# Reading a minibinder's interface with NADPH-dependent 7-cyano-7-deazaguanine reductase

The surface this binder covers on NADPH-dependent 7-cyano-7-deazaguanine reductase includes a group of strands and a helical face where charged and nonpolar side chains mingle. The binder has 94 residues and meets that surface with helices 2, 4 and 5 and nearby loops. Nothing here is measured: every structure and outcome is a computed prediction.

Target sequence: MNKEIIEVFDNTYPDRDYTIEIINPEFTSVCPKTGLPDFGTITVNYVPDKSCIELKSLKYYFLEFRNAGIFYENITNRILDDLVEACQPRRMTVKTEWNARGGITETVTVSYSKSKE

Starting binder: SVEARARELAAKVKAGEASPEEAQTLKDLLHNSELPAKELAEILAILKHNGIEVPESLYDVLGESIWEESGKKISFDEAEAEVDRLLAEAAANQ

Each variant edits the binder and is compared with the baseline, the best design so far.

## Helices 4 and 5 and the loops

Does predicted binding drop with K72F+F76Y?

Prediction: Yes, it drops. In the baseline, binder K72 forms a salt bridge from a loop to target E64, and F76 on helix 5 rests against target K56, S57 and Y60. The variant cannot be placed reliably, so its contacts are unknown and neither edit can be singled out.

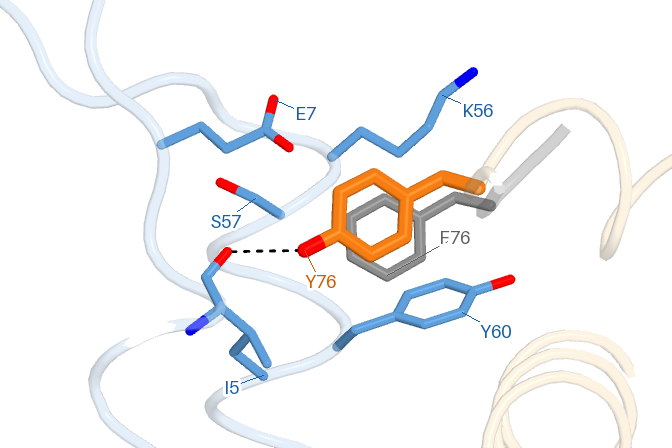
F76Y, with the old side chain in gray, the new one in orange, and target I5, E7, K56, S57 and Y60 in blue. Dashes in these pictures mark polar contacts in a single prediction; the description keeps to bonds found in a majority of the models.

What verdict describes the modelled effect of E34Q+E64Y?

Prediction: Improvement. On helix 4, binder E64 pairs with target R66 but also sits near the target's own E64. Tyrosine gives up that salt bridge, keeps the packing against target Y60 and L63, and hydrogen-bonds to target E64, plausibly turning repulsion into attraction. Loop residue Q34 still touches target N67 but loses a hydrogen bond to it. Both edits enter the baseline, their separate contributions unknown.

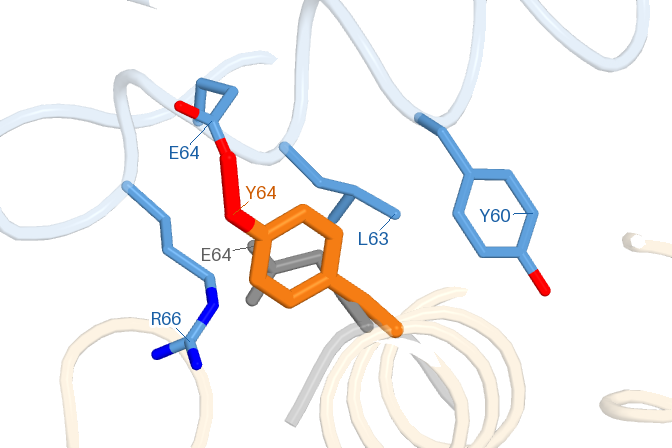
E64Y beside target Y60, L63, E64 and R66.

Could you tell me whether Y64H+F76H loses or gains predicted affinity?

Prediction: It loses a great deal. Binder Y64 and F76 both lean on target Y60, and the smaller, more polar histidines may cover it poorly. No trustworthy pose emerges to check that idea.

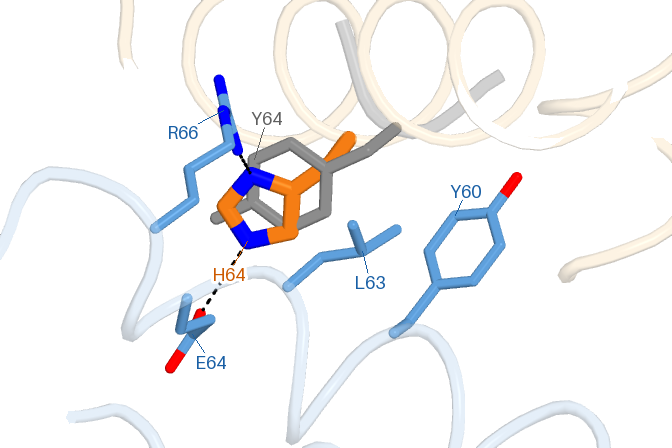
Y64H beside target Y60, L63, E64 and R66.

Which tag fits V61A+E80W: better, worse or tie?

Prediction: Worse, by far. Binder V61 on helix 4 touches target R66, while E80 on helix 5 forms salt bridges with target K56 and K59. The edits shrink one side chain and replace the other's charge with bulk. Either could hurt, and the variant's placement is too uncertain to say which.

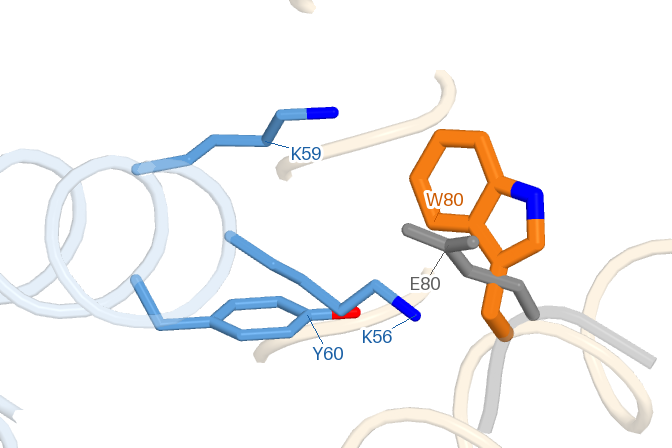
E80W with target K56, K59 and Y60.

## Helix 2, helix 5 and their neighbours

Would you expect H31D to improve, impair or maintain binding?

Prediction: Likely impairs. Binder H31 on helix 2 lies against target F39, whereas aspartate only grazes target T28, F39 and R66. A short, charged side chain is probably a poor substitute for a ring beside phenylalanine.

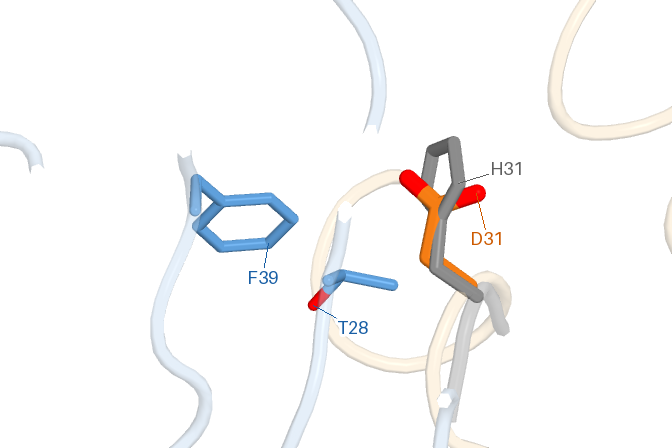
H31D with target T28 and F39.

Does modelled binding fall with F76M+A79L?

Prediction: Yes, sharply. On helix 5, flexible methionine replaces the ring that meets target K56, S57 and Y60, and leucine enlarges an alanine that just brushes target Y60. Lost packing and crowding are both possible, but there is no dependable pose to inspect.

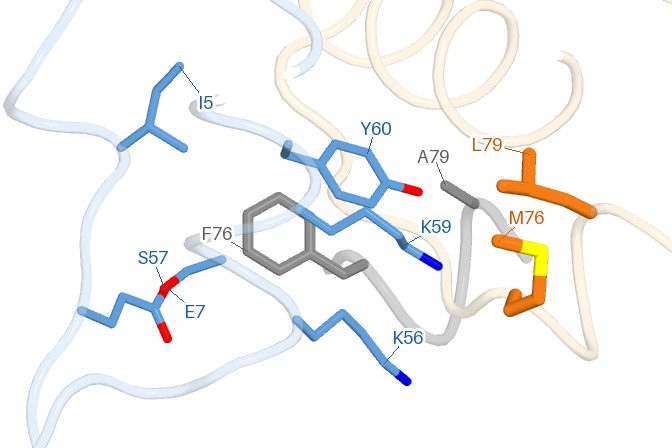
F76M+A79L laid onto the earlier design's pose, near target K56, S57, K59 and Y60.

What is the expected consequence of N32I?

Prediction: Improvement. Binder N32 on helix 2 touches target V30 and hydrogen-bonds to target T28 and the R66 backbone. Isoleucine trades those bonds for packing against target V30, L36, P37 and R66, which suggests that this largely nonpolar patch rewards a snug hydrocarbon. Binder H31 also gains contact with target T28, while Q34 eases away from target N67. N32I joins the baseline.

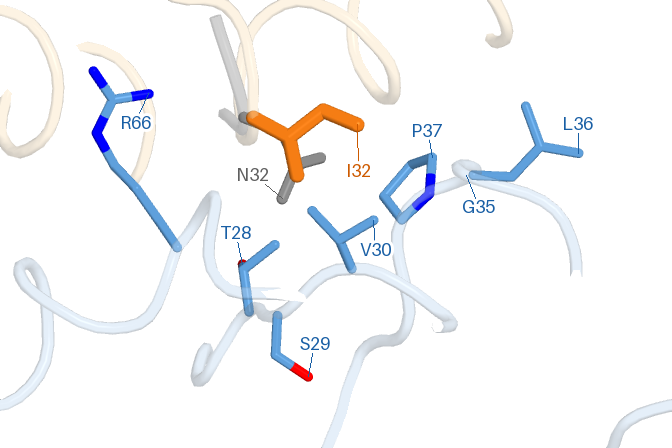
N32I among target T28, V30, L36, P37 and R66.

Would you say I32F+Y64K gains or loses computed affinity?

Prediction: It loses heavily. Phenylalanine keeps target V30, P37 and R66 but misses L36. The new lysine forms a salt bridge with target E64, yet binder K72 loses its own, and binder E68 now sits near that same acid. A new salt bridge need not be a net gain, though either edit may cause this decline.

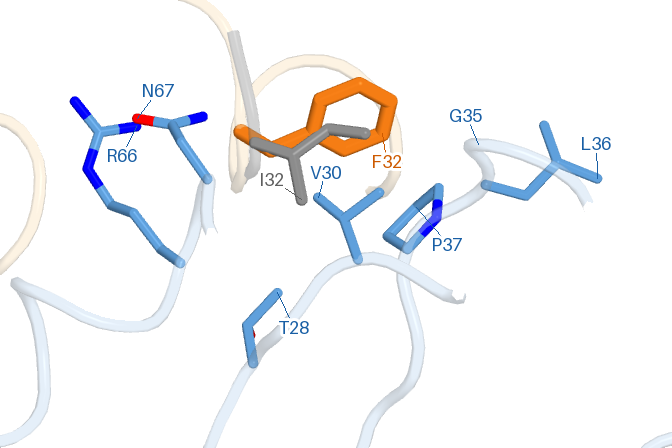
I32F among target V30, L36, P37, R66 and N67.

## Around target R66 and N67

Is Q34L+V61Y better, worse or a tie?

Prediction: Worse. Leucine, like glutamine before it, hardly reaches target N67, and tyrosine lies against target R66 as valine does. Binder Y64 gains contact with that arginine, while binder H31 loses its backbone hydrogen bond to it. These mixed changes do not clearly explain the result.

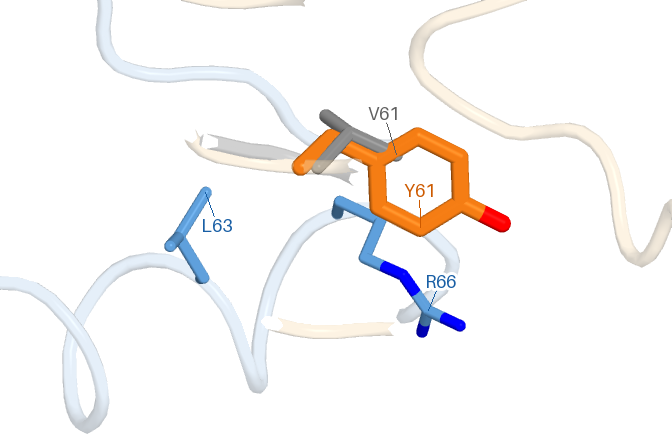
V61Y with target L63 and R66.

What is your estimate for Q34R+S65V: does it improve, impair or maintain binding?

Prediction: Likely improves. Arginine settles against target N67, which glutamine only skims, while position 65 on helix 4 stays at the fringe of target R66. Binder I32 gains a backbone hydrogen bond to target N67 and stops touching R66, which binder Y64 now contacts. The pair may seat this region better, and both edits pass into the baseline.

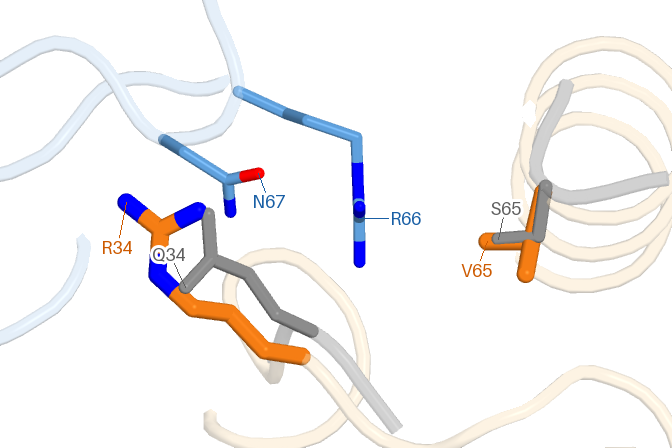
Q34R+S65V with target R66 and N67.

## The charged side chains of the helical face

Does K72I lower predicted binding?

Prediction: Yes, steeply. The salt bridge to target E64 disappears, and isoleucine finds no lasting partner. Binder K73 gains contact with target Y60, but binder Y64 loses target R66, and F76 loses target K56 and S57. The lysine's charge seems to hold a wider area in register.

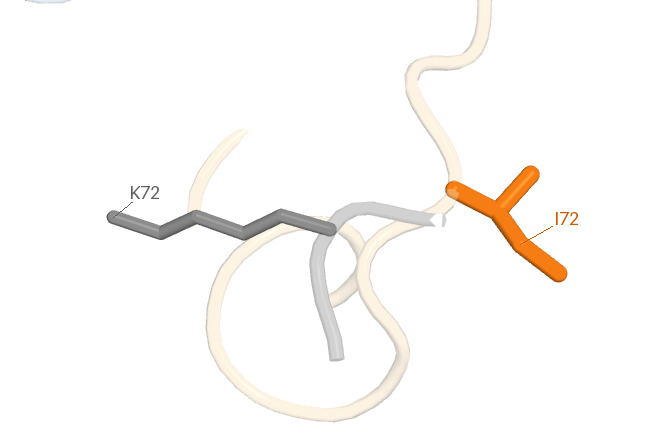
K72I, with the old binder laid onto the new pose and no target residue near enough to draw.

Which verdict sums up the modelled effect of E56R+E80D?

Prediction: None, or nearly so. Position 56 on helix 4 goes from no stable contact to a faint one with target E26. The shorter acid at 80 keeps the salt bridge to target K56, loses the one to K59 and hydrogen-bonds to Y60, while binder D60 gains contact with target L63. The changes may balance out, and the baseline stays as it is.

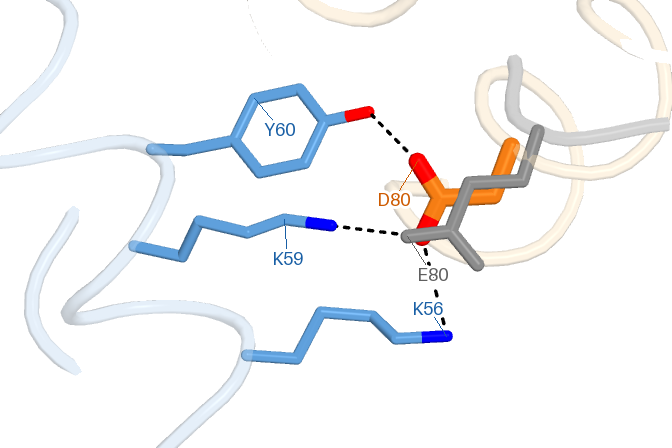
E80D with target K56, K59 and Y60.

## The strand patch and helix 4

Can you tell me which way predicted affinity moves with I32W+Y64W?

Prediction: It falls a long way. Tryptophan at 64 reproduces tyrosine's contacts, but at 32 it keeps target P37 while losing V30 and L36. Binder V61 also parts from target R66. The contacts point toward a poor fit at 32, although the pair does not isolate it.

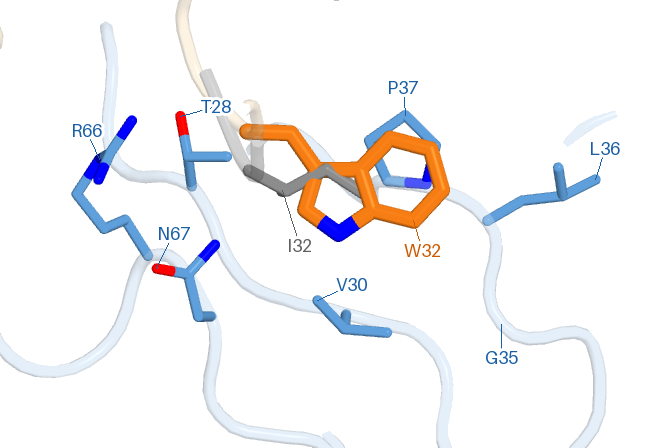
I32W among target V30, L36, P37, R66 and N67.

How would you tag I32R: better, worse or tie?

Prediction: Much worse. Arginine hydrogen-bonds to the backbone of target G35 and still touches P37, but it gives up V30 and L36. Binder V61 again loses target R66. The added polar bond apparently cannot repay the lost nonpolar packing.

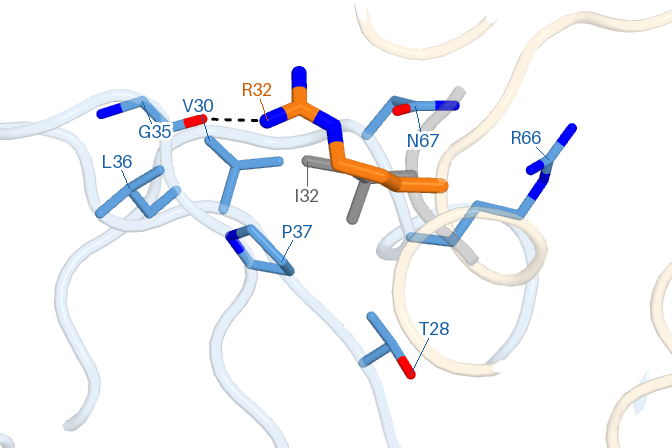
I32R among target V30, G35, L36 and P37.

Should we expect V61K to improve, impair or maintain binding?

Prediction: Likely impairs, and severely. Lysine touches target R66 as valine does, but puts a positive charge beside it. Repulsion may explain why binder S33 loses its backbone hydrogen bond to that arginine and binder Y64 slips off target Y60.

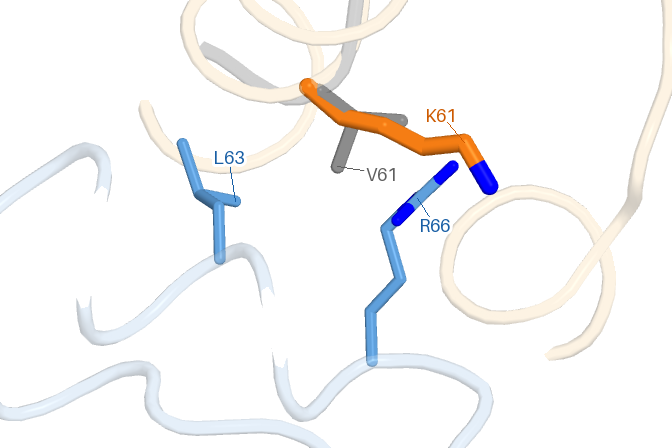
V61K with target L63 and R66.

## The loops and helix 5

Is there a drop in computed binding with S33F+E80H?

Prediction: Yes, it drops. Loop position 33 keeps its hydrogen bond to target R66, which is made through the backbone. Histidine at 80 loses the salt bridges to target K56 and K59, and binder Y64 loses target R66. The missing acid is the likelier cause, though that is an inference.

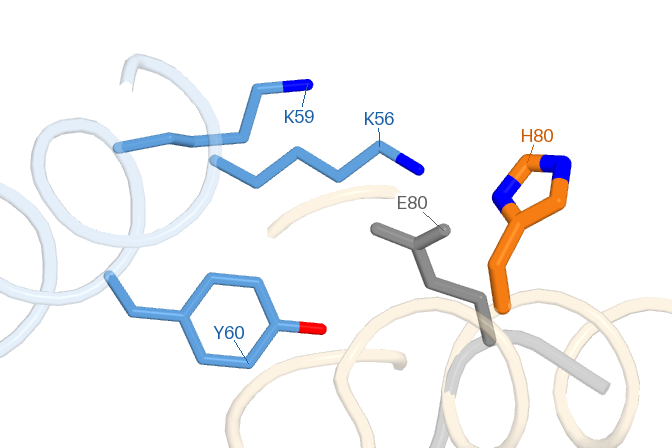
E80H with target K56, K59 and Y60.

What word captures the predicted consequence of P55M+F76I?

Prediction: Decline, a large one. Loop position 55 loses its marginal contact with target E26. Isoleucine at 76 leaves target K56, S57 and Y60 and merely grazes K59. The salt bridges from binder K72 and D77 vanish, as does the contact of Y64 with target R66, while binder K73 meets target Y60. The ring may help seat helix 5, but replacing a proline could also alter the loop.

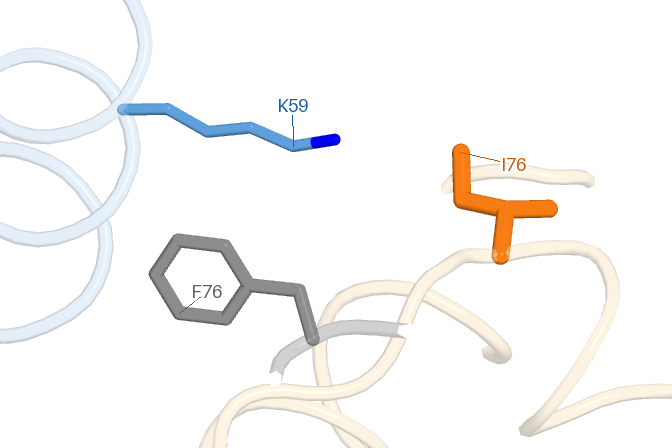
F76I near target K59, with the old binder laid onto the new pose.

## The whole interface

The best design carries N32I+E34R+E64Y+S65V. It is predicted to bind far better than the starting binder, and its interface is modelled with confidence.

Final binder: SVEARARELAAKVKAGEASPEEAQTLKDLLHISRLPAKELAEILAILKHNGIEVPESLYDVLGYVIWEESGKKISFDEAEAEVDRLLAEAAANQ

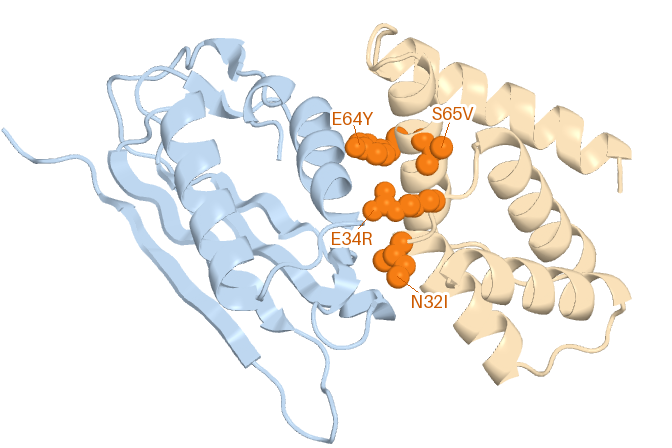
The final complex, with the target in pale blue, the binder in pale orange and the side chains that differ from the start as orange spheres.

So what does this target want? Over its strands, the predictions favor a ring such as histidine at binder position 31, against target F39, and a medium-sized, branched nonpolar side chain at 32, against target V30, L36 and P37. Aspartate at 31 and arginine at 32 each fare worse, as do the paired edits that put a large aromatic at 32.

Along the helical face, they favor tyrosine at binder position 64, which packs on target Y60 and L63 and hydrogen-bonds to target E64. They also favor valine at 61, where a positive charge beside target R66 is best avoided. Binder R34 and V65 are supported only as a pair.

The favored charges are a lysine at binder position 72, facing target E64, and an acid of either length at 80, facing target K56. Phenylalanine at 76 looks worth keeping too: every variant that replaces it is predicted to bind less well, although each also carries a second edit.